The target is a bacterial Ig domain-containing protein from Microbacteriaceae.

Target sequence: MDAAEKAMRVFVQRDLPYDQWWKQLSPSLTPDGVYAFEYTDPRNVPASKVTGNGRVSAAPSATSITVLVPTDIGQYQVTLDRRVEDGTPPGPWLVDNMTPPGAD

Starting nanobody, numbered sequentially along its chain: QVQLQESGGGLVQAGGSLRLSCAVSGISIPADKMYWYRQAPGKQRELVAIISIGGTAYYADSAKGRFTISRDNTKNTVYLQMDNLKPEDTAVYYCNAFVNFVRYWGQGTQVTVSS

Computed backbone of the complex, before any changes:
């Protein structure tokens, strides 16, 4: 949950120059998340403010969860993945996607 | 409703070529980025290529020099030309489109390269 909220608070900082925005955002993302959001214009991000705490809405597997994060435009759907290999501790939760309200 | 439809997969001998297509319907604007991914049995899905709305392409190392991504913005369609195919290229190939901060996935098309 903290990973989803942290990523969203950076994501909605629409006034940051791209280089600063990307430097802060990209460490929170999976490789697929990086491919999706790299070279997008932060000024076009649909939300501008996180308005509350995230809430897990789905956990389809031990390595995948969905967190709803409230924003000024509604509940943002944040999907997160982590890597789990036998004999090692689970990896950190990283953001795979951030979907605006009503997109599905 | 946004829908992605892949086509062009199939069985081909090593050294051969295939051209994949993916048409995006249900959108009124061209996709910002279009992607090809693939997933081989027992492996994680991996990026193959990306193409921007302006036509700038990026390729994963495994695809460089053999695969060419292109797009037709008037048809909202992305293509993957795959040349000099190897058995290691056997996978389900998925297209993906990024439209106004939303990602959309196709259902995949099977590519099988025999030795």
């Amino acid at each position: 949950m903290d990973a989803a909220e942290k990523a969203m608070r950076v994501f909605v900082q629409r006034d940051l120059p791209y280089d600063q925005w990307w430097k802060q955002l990209s460490p929170s993302l999976t490789p697929d998340g990086v491919y999706a959001f790299e070279y997008t214009d932060p000024r076009n991000v649909p939300a501008s403010k996180v308005t509350g705490n995230g809430r897990v809405s789905a956990a389809p597997s031990a390595t995948s969860i969905t967190v709803l994060v409230p924003t000024d435009i509604g509940q943002y759907q944040v999907t997160l993945d982590r890597r789990v290999e036998d004999g090692t501790p689970p990896g950190p939760w990283l953001v795979d996607n951030m979907t605006p309200p009503g997109a599905d | 409703q946004v829908q992605l439809q892949e086509s062009g997969g199939g069985l081909v001998q090593a050294g051969g070529s295939l051209r994949l297509s993916c048409a995006v319907s249900g959108i009124s604007i061209p996709a910002d980025k279009m992607y090809w991914y693939r997933q081989a049995p027992g492996k994680q899905r991996e990026l193959v290529a990306i193409i921007s709305i302006g036509g700038t392409a990026y390729y994963a190392d495994s695809a460089k020099g053999r695969f060419t991504i292109s797009r037709d913005n008037t048809k909202n369609t992305v293509y993957l030309q795959m040349d000099n195919l190897k058995p290691e290229d056997t996978a389900v190939y998925y297209c993906n489109a990024f439209v106004n901060f939303v990602r959309y996935w196709g259902q995949g098309t099977q590519v099988t390269v025999s030795s």

All structures and binding outcomes here are in silico predictions, a model's assessment of the interface rather than measurements.

Candidate 1 makes S52T+F98L+R103K in the starting nanobody, our first parent. Binder S52 in CDR2 has no stable partner, while in CDR3, F98 rests on target A36, F37 and T40. Binder R103 lies against target A36, hydrogen-bonds to the backbone of D32 and D96, and forms a salt bridge with D96. Predicted binding is reduced. No reliable bound pose emerges, so we cannot tell which change is responsible.

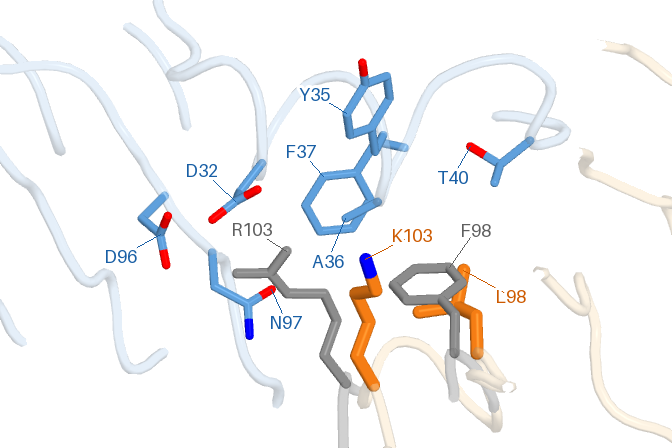
R103K and F98L near target D32, A36, F37 and D96, with old side chains in gray, new ones in orange and target residues in blue. The close-ups each come from a single predicted structure, whose polar contacts are dashed; only those that persist from model to model count as bonds in the text.

Candidate 2 is the single change Y104W, at a CDR3 tyrosine with no consistent target contact in the parent. It is predicted to weaken binding. The model cannot place this variant with confidence. The larger indole may be hard to accommodate at the end of the loop, but the contacts offer no explanation.

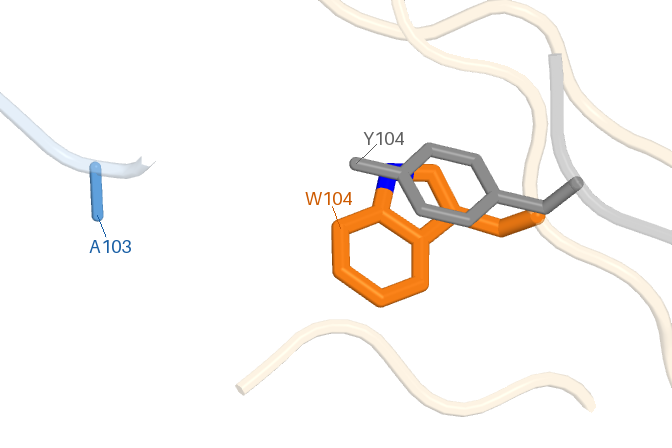
Y104W beside target A103.

Candidate 3 combines K33R+R103P. Binder K33, in CDR1, hydrogen-bonds to the backbone of target Y35, A36 and E38, and binder R103 reaches target D32, A36 and D96. Predicted binding is reduced, and the pose is uncertain. Proline cannot donate arginine's hydrogen bonds and restricts the loop, while arginine may fit the lysine site poorly. Either could contribute.

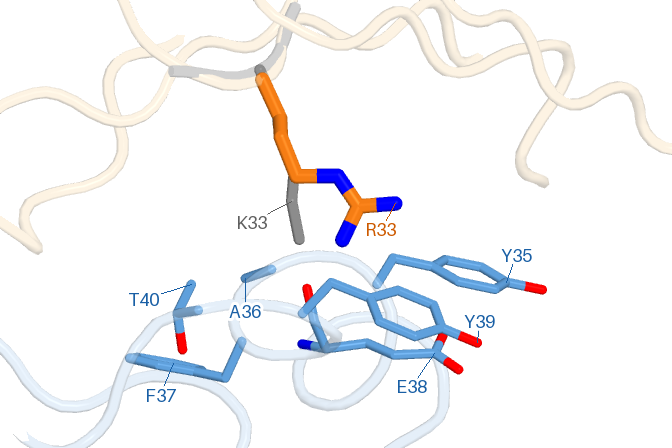
K33R near target Y35, A36 and E38, with the variant laid onto the parent's pose.

In candidate 4, F98Y+R103G alters the binder ring that covers target A36, F37 and T40, along with the arginine paired with target D96. The pair is predicted to weaken binding. With no dependable pose, we can only suggest that the added hydroxyl is awkward to bury, or that glycine leaves CDR3 too flexible.

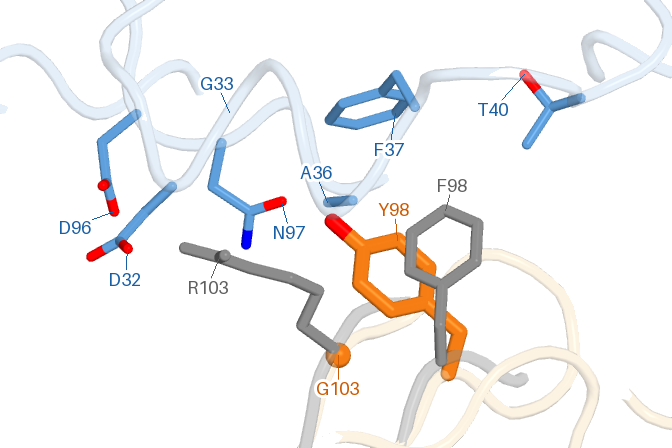
F98Y+R103G superimposed on the parent's pose, near target D32, A36, F37 and D96.

Candidate 5 takes R103K alone, replacing the arginine that bonds to target D32 and D96 and leans on A36. Predicted binding is improved, and this becomes the parent. The lysine only grazes target D32, A36 and N97, with neither the salt bridge nor the backbone hydrogen bonds, so the contacts do not explain the gain. Perhaps a smaller cation is easier to accommodate here. The result also points to S52T or F98L as the difficulty in candidate 1.

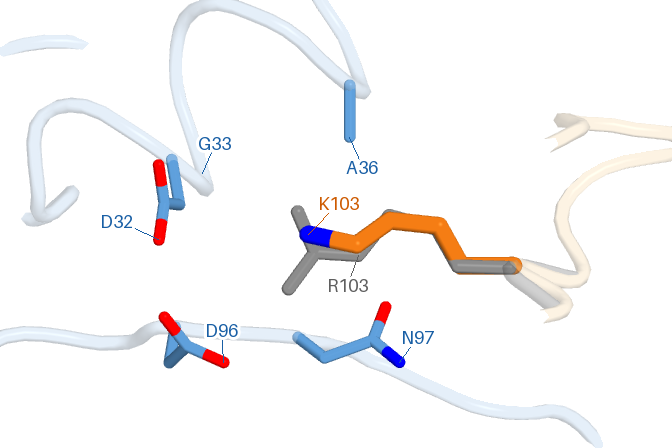
R103K among target D32, A36, D96 and N97.

Candidate 6 makes two CDR1 changes, K33H+Y35R. Binder K33 bonds to the target backbone at Y35, A36 and E38. Binder Y35 packs against the target's own Y35 and hydrogen-bonds to its backbone. Predicted binding is sharply reduced, with no trustworthy pose. Histidine is shorter than lysine and usually neutral, and arginine gives up an aromatic ring, so two neighboring anchors may be disturbed together.

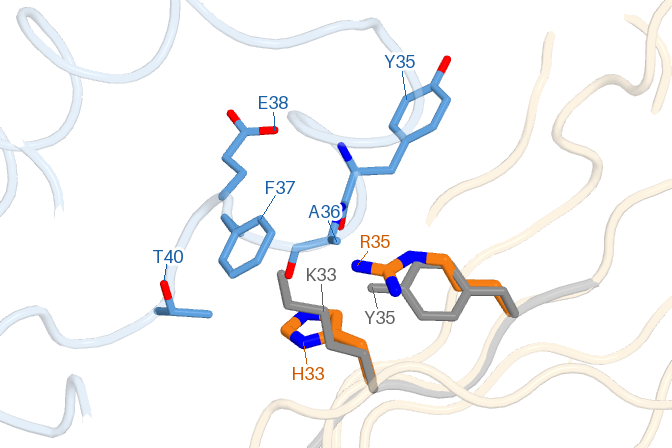
K33H+Y35R overlaid on the parent's pose beside target Y35, A36 and E38.

Candidate 7 is I53L+F98M. Binder I53, in CDR2, makes no lasting contact, whereas F98 lies on target A36, F37 and T40. These changes are predicted to strengthen binding, and both are carried forward. L53 also lacks a partner, and M98 packs only against target A36. Nearby, binder F101 trades target F37 for P100. A flexible methionine may let that ring settle better, although its effect is not separated from that of I53L.

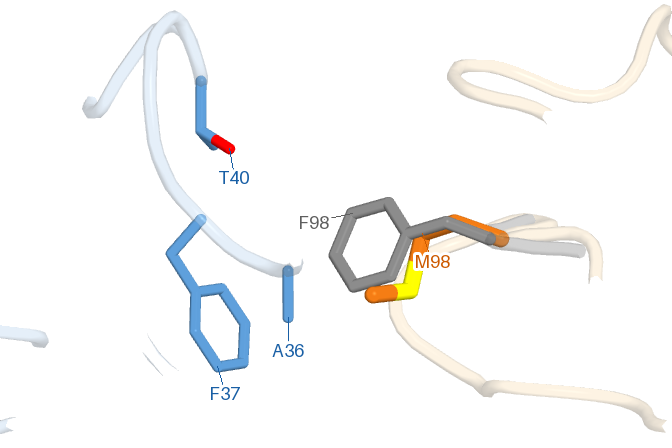
F98M facing target A36, F37 and T40.

Candidate 8, K33H+L53I+M98F, replaces the binder's backbone-bonding lysine and restores the starting residues at position 53, which has no partner, and position 98, which touches target A36. Predicted binding is greatly reduced, and the complex is not confidently modelled. The reversions give back the previous gain, but the size of the drop suggests that histidine is also a poor substitute for K33.

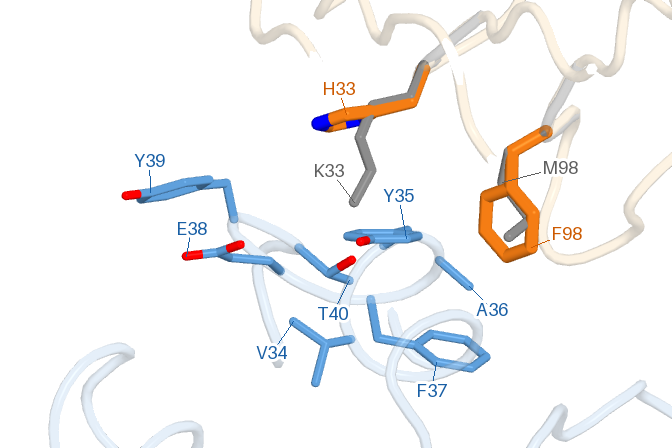
K33H and M98F placed on the parent's pose, near target Y35, A36, F37, E38 and T40.

Candidate 9 brings K33L+F101M+Y104W. Besides the lysine's bonds to the target backbone, this involves binder F101 in CDR3, which nestles among target F11, T40, N44, V45, P46 and P100. Binder Y104, in this parent, hydrogen-bonds to the backbone of target D104. The set is predicted to weaken binding severely, and yields no reliable pose. Leucine's side chain cannot hydrogen-bond, methionine lacks a broad ring and tryptophan lacks the hydroxyl, so all three are plausible causes.

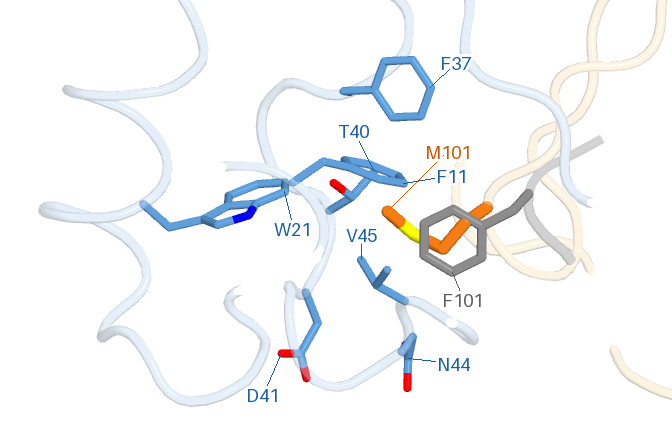
F101M among target F11, F37, T40, N44 and V45.

Candidate 10 pairs G54D+Y104H. The CDR2 glycine has no regular target contact, and the tyrosine bonds to the backbone of target D104. Predicted binding is much reduced, leaving the pose unresolved. Histidine may fall short of the tyrosine's partner, or aspartate may strain a turn that suits glycine.

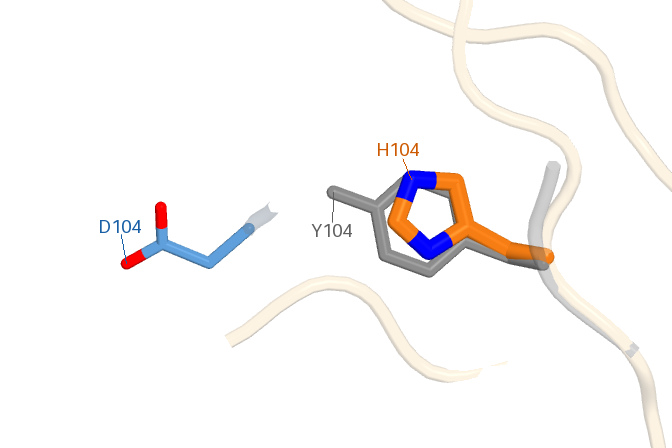
Y104H beside target D104, with the variant set onto the parent's pose.

With candidate 11 we have Y58D+F101Y+V102L. Binder Y58, in CDR2, brushes target Y35, binder F101 fills the patch around target F11 and V45, and binder V102 rests on target P100 and A103. Predicted binding is strongly reduced. No pose is secure enough to interpret. Possible costs include a hydroxyl in a largely nonpolar site, crowding by leucine, and a new negative charge facing an acidic target.

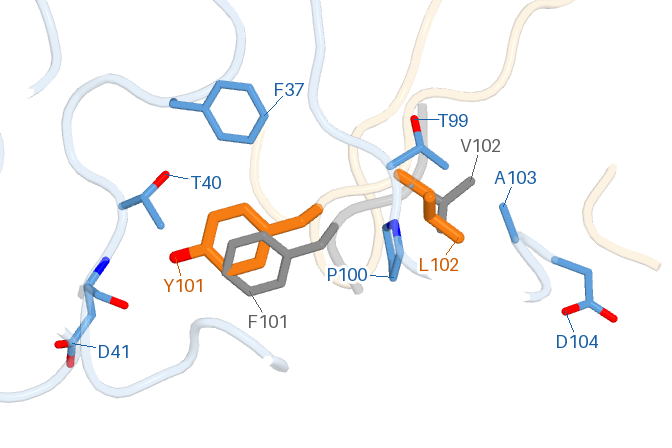
F101Y and V102L mapped onto the parent's pose, near target F37, T40, P100 and A103.

Candidate 12 stays within CDR2 with T56I+Y58I. Binder T56 has no stable partner, and Y58 only skims target Y35. The changes are predicted to weaken binding. Neither isoleucine finds a steady contact, and binder K33 loses its hydrogen bond to the backbone of target Y35. In this setting, the added nonpolar side chains apparently earn no packing in return.

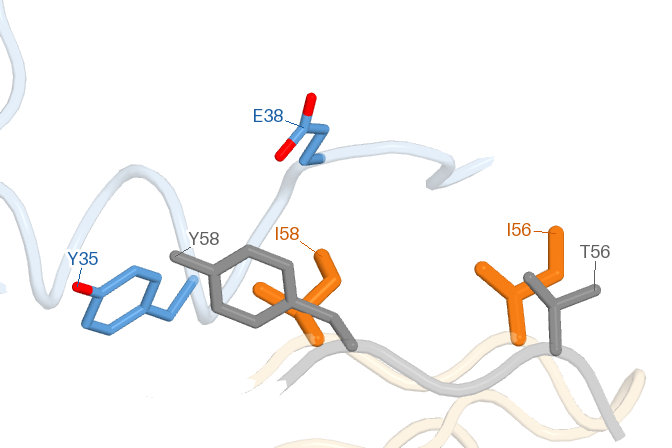
T56I+Y58I shown with target Y35 and E38.

Candidate 13, S52V+T56I+A57I, changes three CDR2 residues, none of which consistently touches the target. Predicted binding is improved, giving a new parent. This time I56 packs against target Y39, while V52 and I57 remain without partners. Binder K33 gains packing on target A36 and a hydrogen bond to T40, and again loses its bond to target Y35, so that loss is tolerable. Isoleucine suits the face of a tyrosine ring. Since it found no such contact in candidate 12, its neighbors probably help to position it.

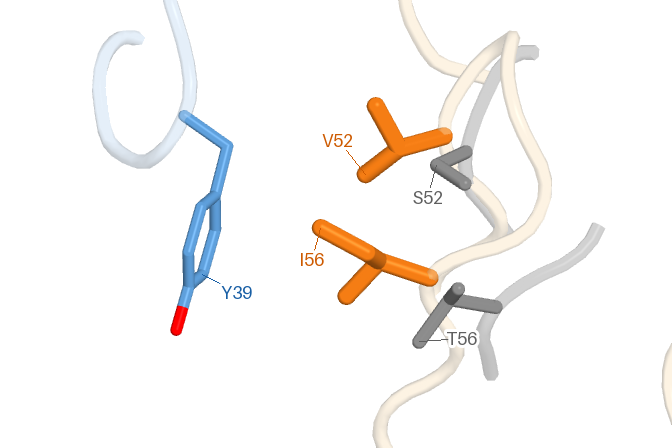
T56I and S52V near target Y39.

Candidate 14 is Y35W+I56T+F101L. In the parent, binder Y35 packs and hydrogen-bonds with target Y35, binder I56 meets target Y39, and binder F101 occupies the patch around target F11. The combination is predicted to weaken binding greatly, and no convincing pose is found. Three separate contact sites are altered at once, so lost shape complementarity is a reasonable inference, though we cannot assign it to one change.

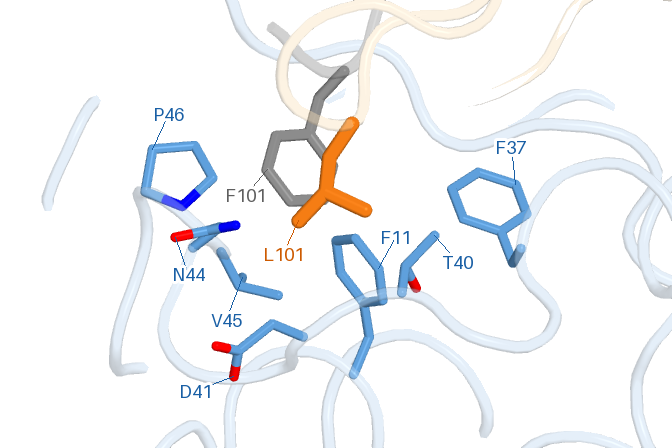
F101L surrounded by target F11, T40, N44, V45 and P46.

Candidate 15 makes I56L+F101M+V102Y. The old isoleucine touches target Y39, the phenylalanine spans target F11, T40, N44, V45, P46 and P100, and the valine covers target P100 and A103. Predicted binding is sharply reduced. L56 still reaches target Y39. M101 keeps most of the ring's partners, exchanging target P46 for F37, and Y102 lies on target T99 and P100, leaving A103. Touching similar residues need not mean fitting equally well: methionine may fill the site less fully, or tyrosine may be too bulky beside it.

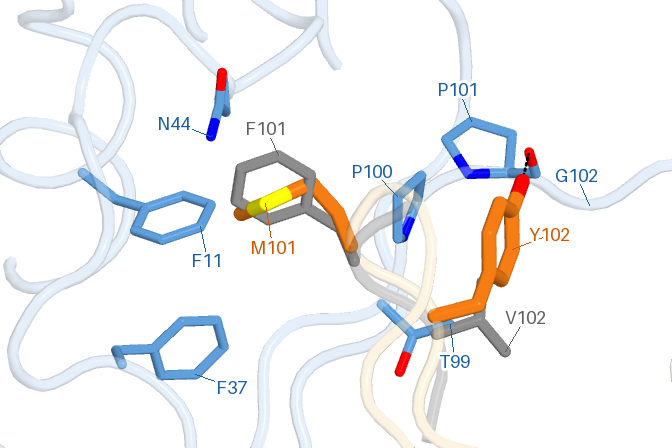
F101M and V102Y with target F11, F37, N44, T99 and P100.

Candidate 16 isolates K33R. The parent's lysine hydrogen-bonds to target T40 and the backbone of A36 and E38, and also packs against A36. Predicted binding is reduced. Arginine keeps all these interactions and adds a bond to the backbone of target Y35, so the contacts alone do not account for the result. Lysine's compact ammonium group probably fits this cluster of oxygen atoms better than a broad, flat guanidinium.

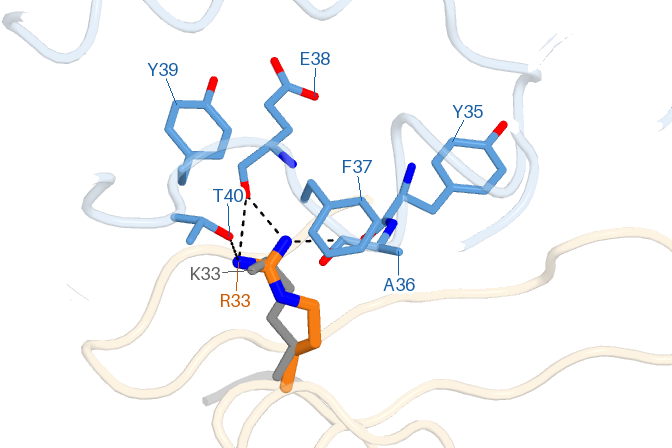
K33R against target Y35, A36, E38 and T40.

Candidate 17 carries I56M+N100R+K103R. Binder I56 sits on target Y39, while in CDR3, N100 lightly touches target P100 and K103 grazes target D32, A36 and N97. Together the changes are predicted to weaken binding. M56 retains target Y39, R100 still only brushes target P100, and R103 packs against target A36 without recovering its original salt bridge. Binder K33 loses its packing on A36. The arginines seem to add bulk without useful polar pairing, though methionine may share the cost.

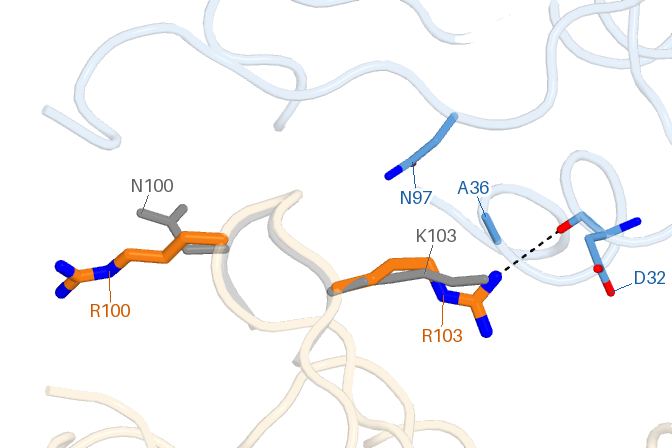
K103R and N100R shown with target D32, A36 and N97.

Candidate 18 is M98F+K103V. The methionine lies against target A36, and the lysine has glancing contacts with target D32, A36 and N97. Predicted binding is greatly reduced. F98 again covers target A36, F37 and T40, and V103 meets target N97. Binder F101 shifts from target P100 back to F37, binder K33 trades its bond to target T40 for one to the Y35 backbone, and binder Y37 gains packing on target D32. The ring at 98 may displace its neighbors from better positions, although losing the charge at 103 could matter as much.

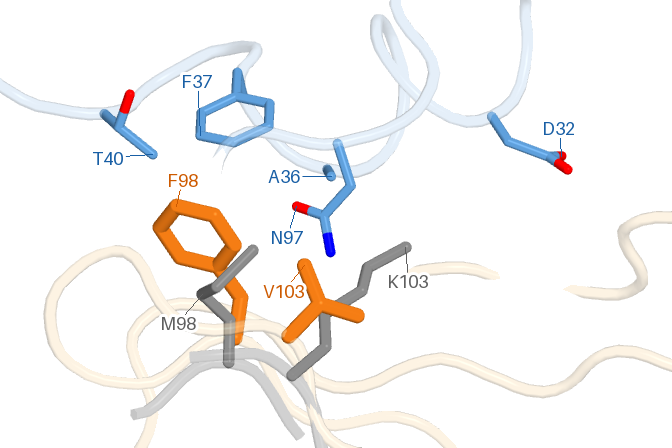
M98F+K103V near target D32, A36, F37, T40 and N97.

Candidate 19 joins M34L+Y58I, in CDR1 and CDR2 respectively. Neither old residue has a steady target contact in this parent. Predicted binding is improved, and both changes are kept. L34 has no target partner, but I58 now joins binder I56 on target Y39. Recall that the same two isoleucines missed that ring in candidate 12. The surrounding V52, I57 or L34 may now orient them toward it, and L34 could also contribute indirectly in its own right.

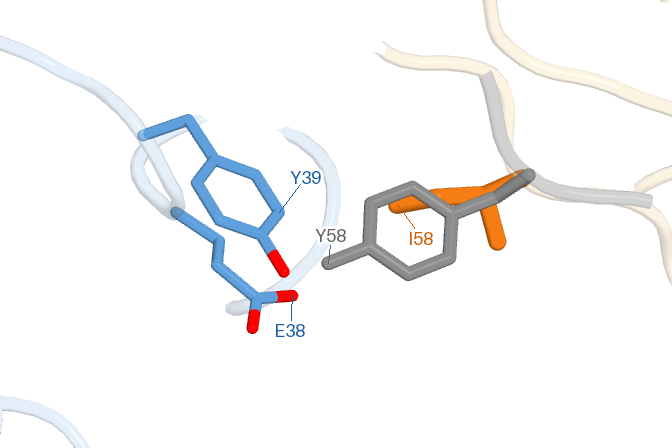
Y58I beside target E38 and Y39.

Candidate 19 is the best design overall. It carries M34L+S52V+I53L+T56I+A57I+Y58I+F98M+R103K, its interface is confidently modelled, and its predicted binding is greatly improved over the start.

Final sequence: QVQLQESGGGLVQAGGSLRLSCAVSGISIPADKLYWYRQAPGKQRELVAIIVLGGIIIYADSAKGRFTISRDNTKNTVYLQMDNLKPEDTAVYYCNAMVNFVKYWGQGTQVTVSS

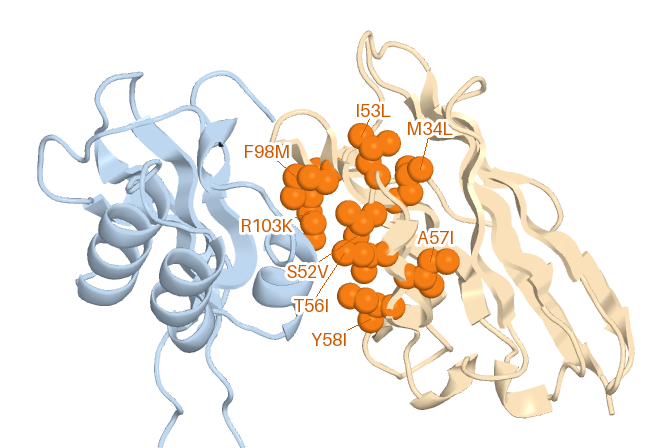
The final complex, with the target in pale blue, the binder in pale orange and side chains that differ from the start as orange spheres.

What, then, does this target want? The predictions favor a binder that grips the target stretch from D32 to T40 with well-placed hydrogen bonds and nonpolar packing. Lysine is preferred at binder position 33, where it bonds to target T40 and the backbone of A36 and E38. Even arginine is predicted to weaken binding there. Binder Y35 bonds to target Y35 and packs against it together with binder L47 and I50, while framework Y37 bonds to target D32. Those last three binder residues are never varied, so their preferences remain open. Isoleucines at 56 and 58 are favored on target Y39, provided the surrounding residues let them reach it.

In CDR3, the predictions favor phenylalanine at 101 for the patch around target F11, V45, P46 and P100, and a small valine at 102 against target P100 and A103. Every candidate replacing either has much lower predicted binding, though always with other changes present. Beside target A36, they favor a flexible methionine at 98 and lysine at 103, and tyrosine is best retained at binder position 104.

The predictions argue against replacing binder K33 or F101 and, less certainly, against a ring at 98 or aspartates in CDR2. They also caution against choosing a side chain just because it touches more of the target: at both 33 and 103, arginine can make more interactions, yet lysine gives the better predicted binding.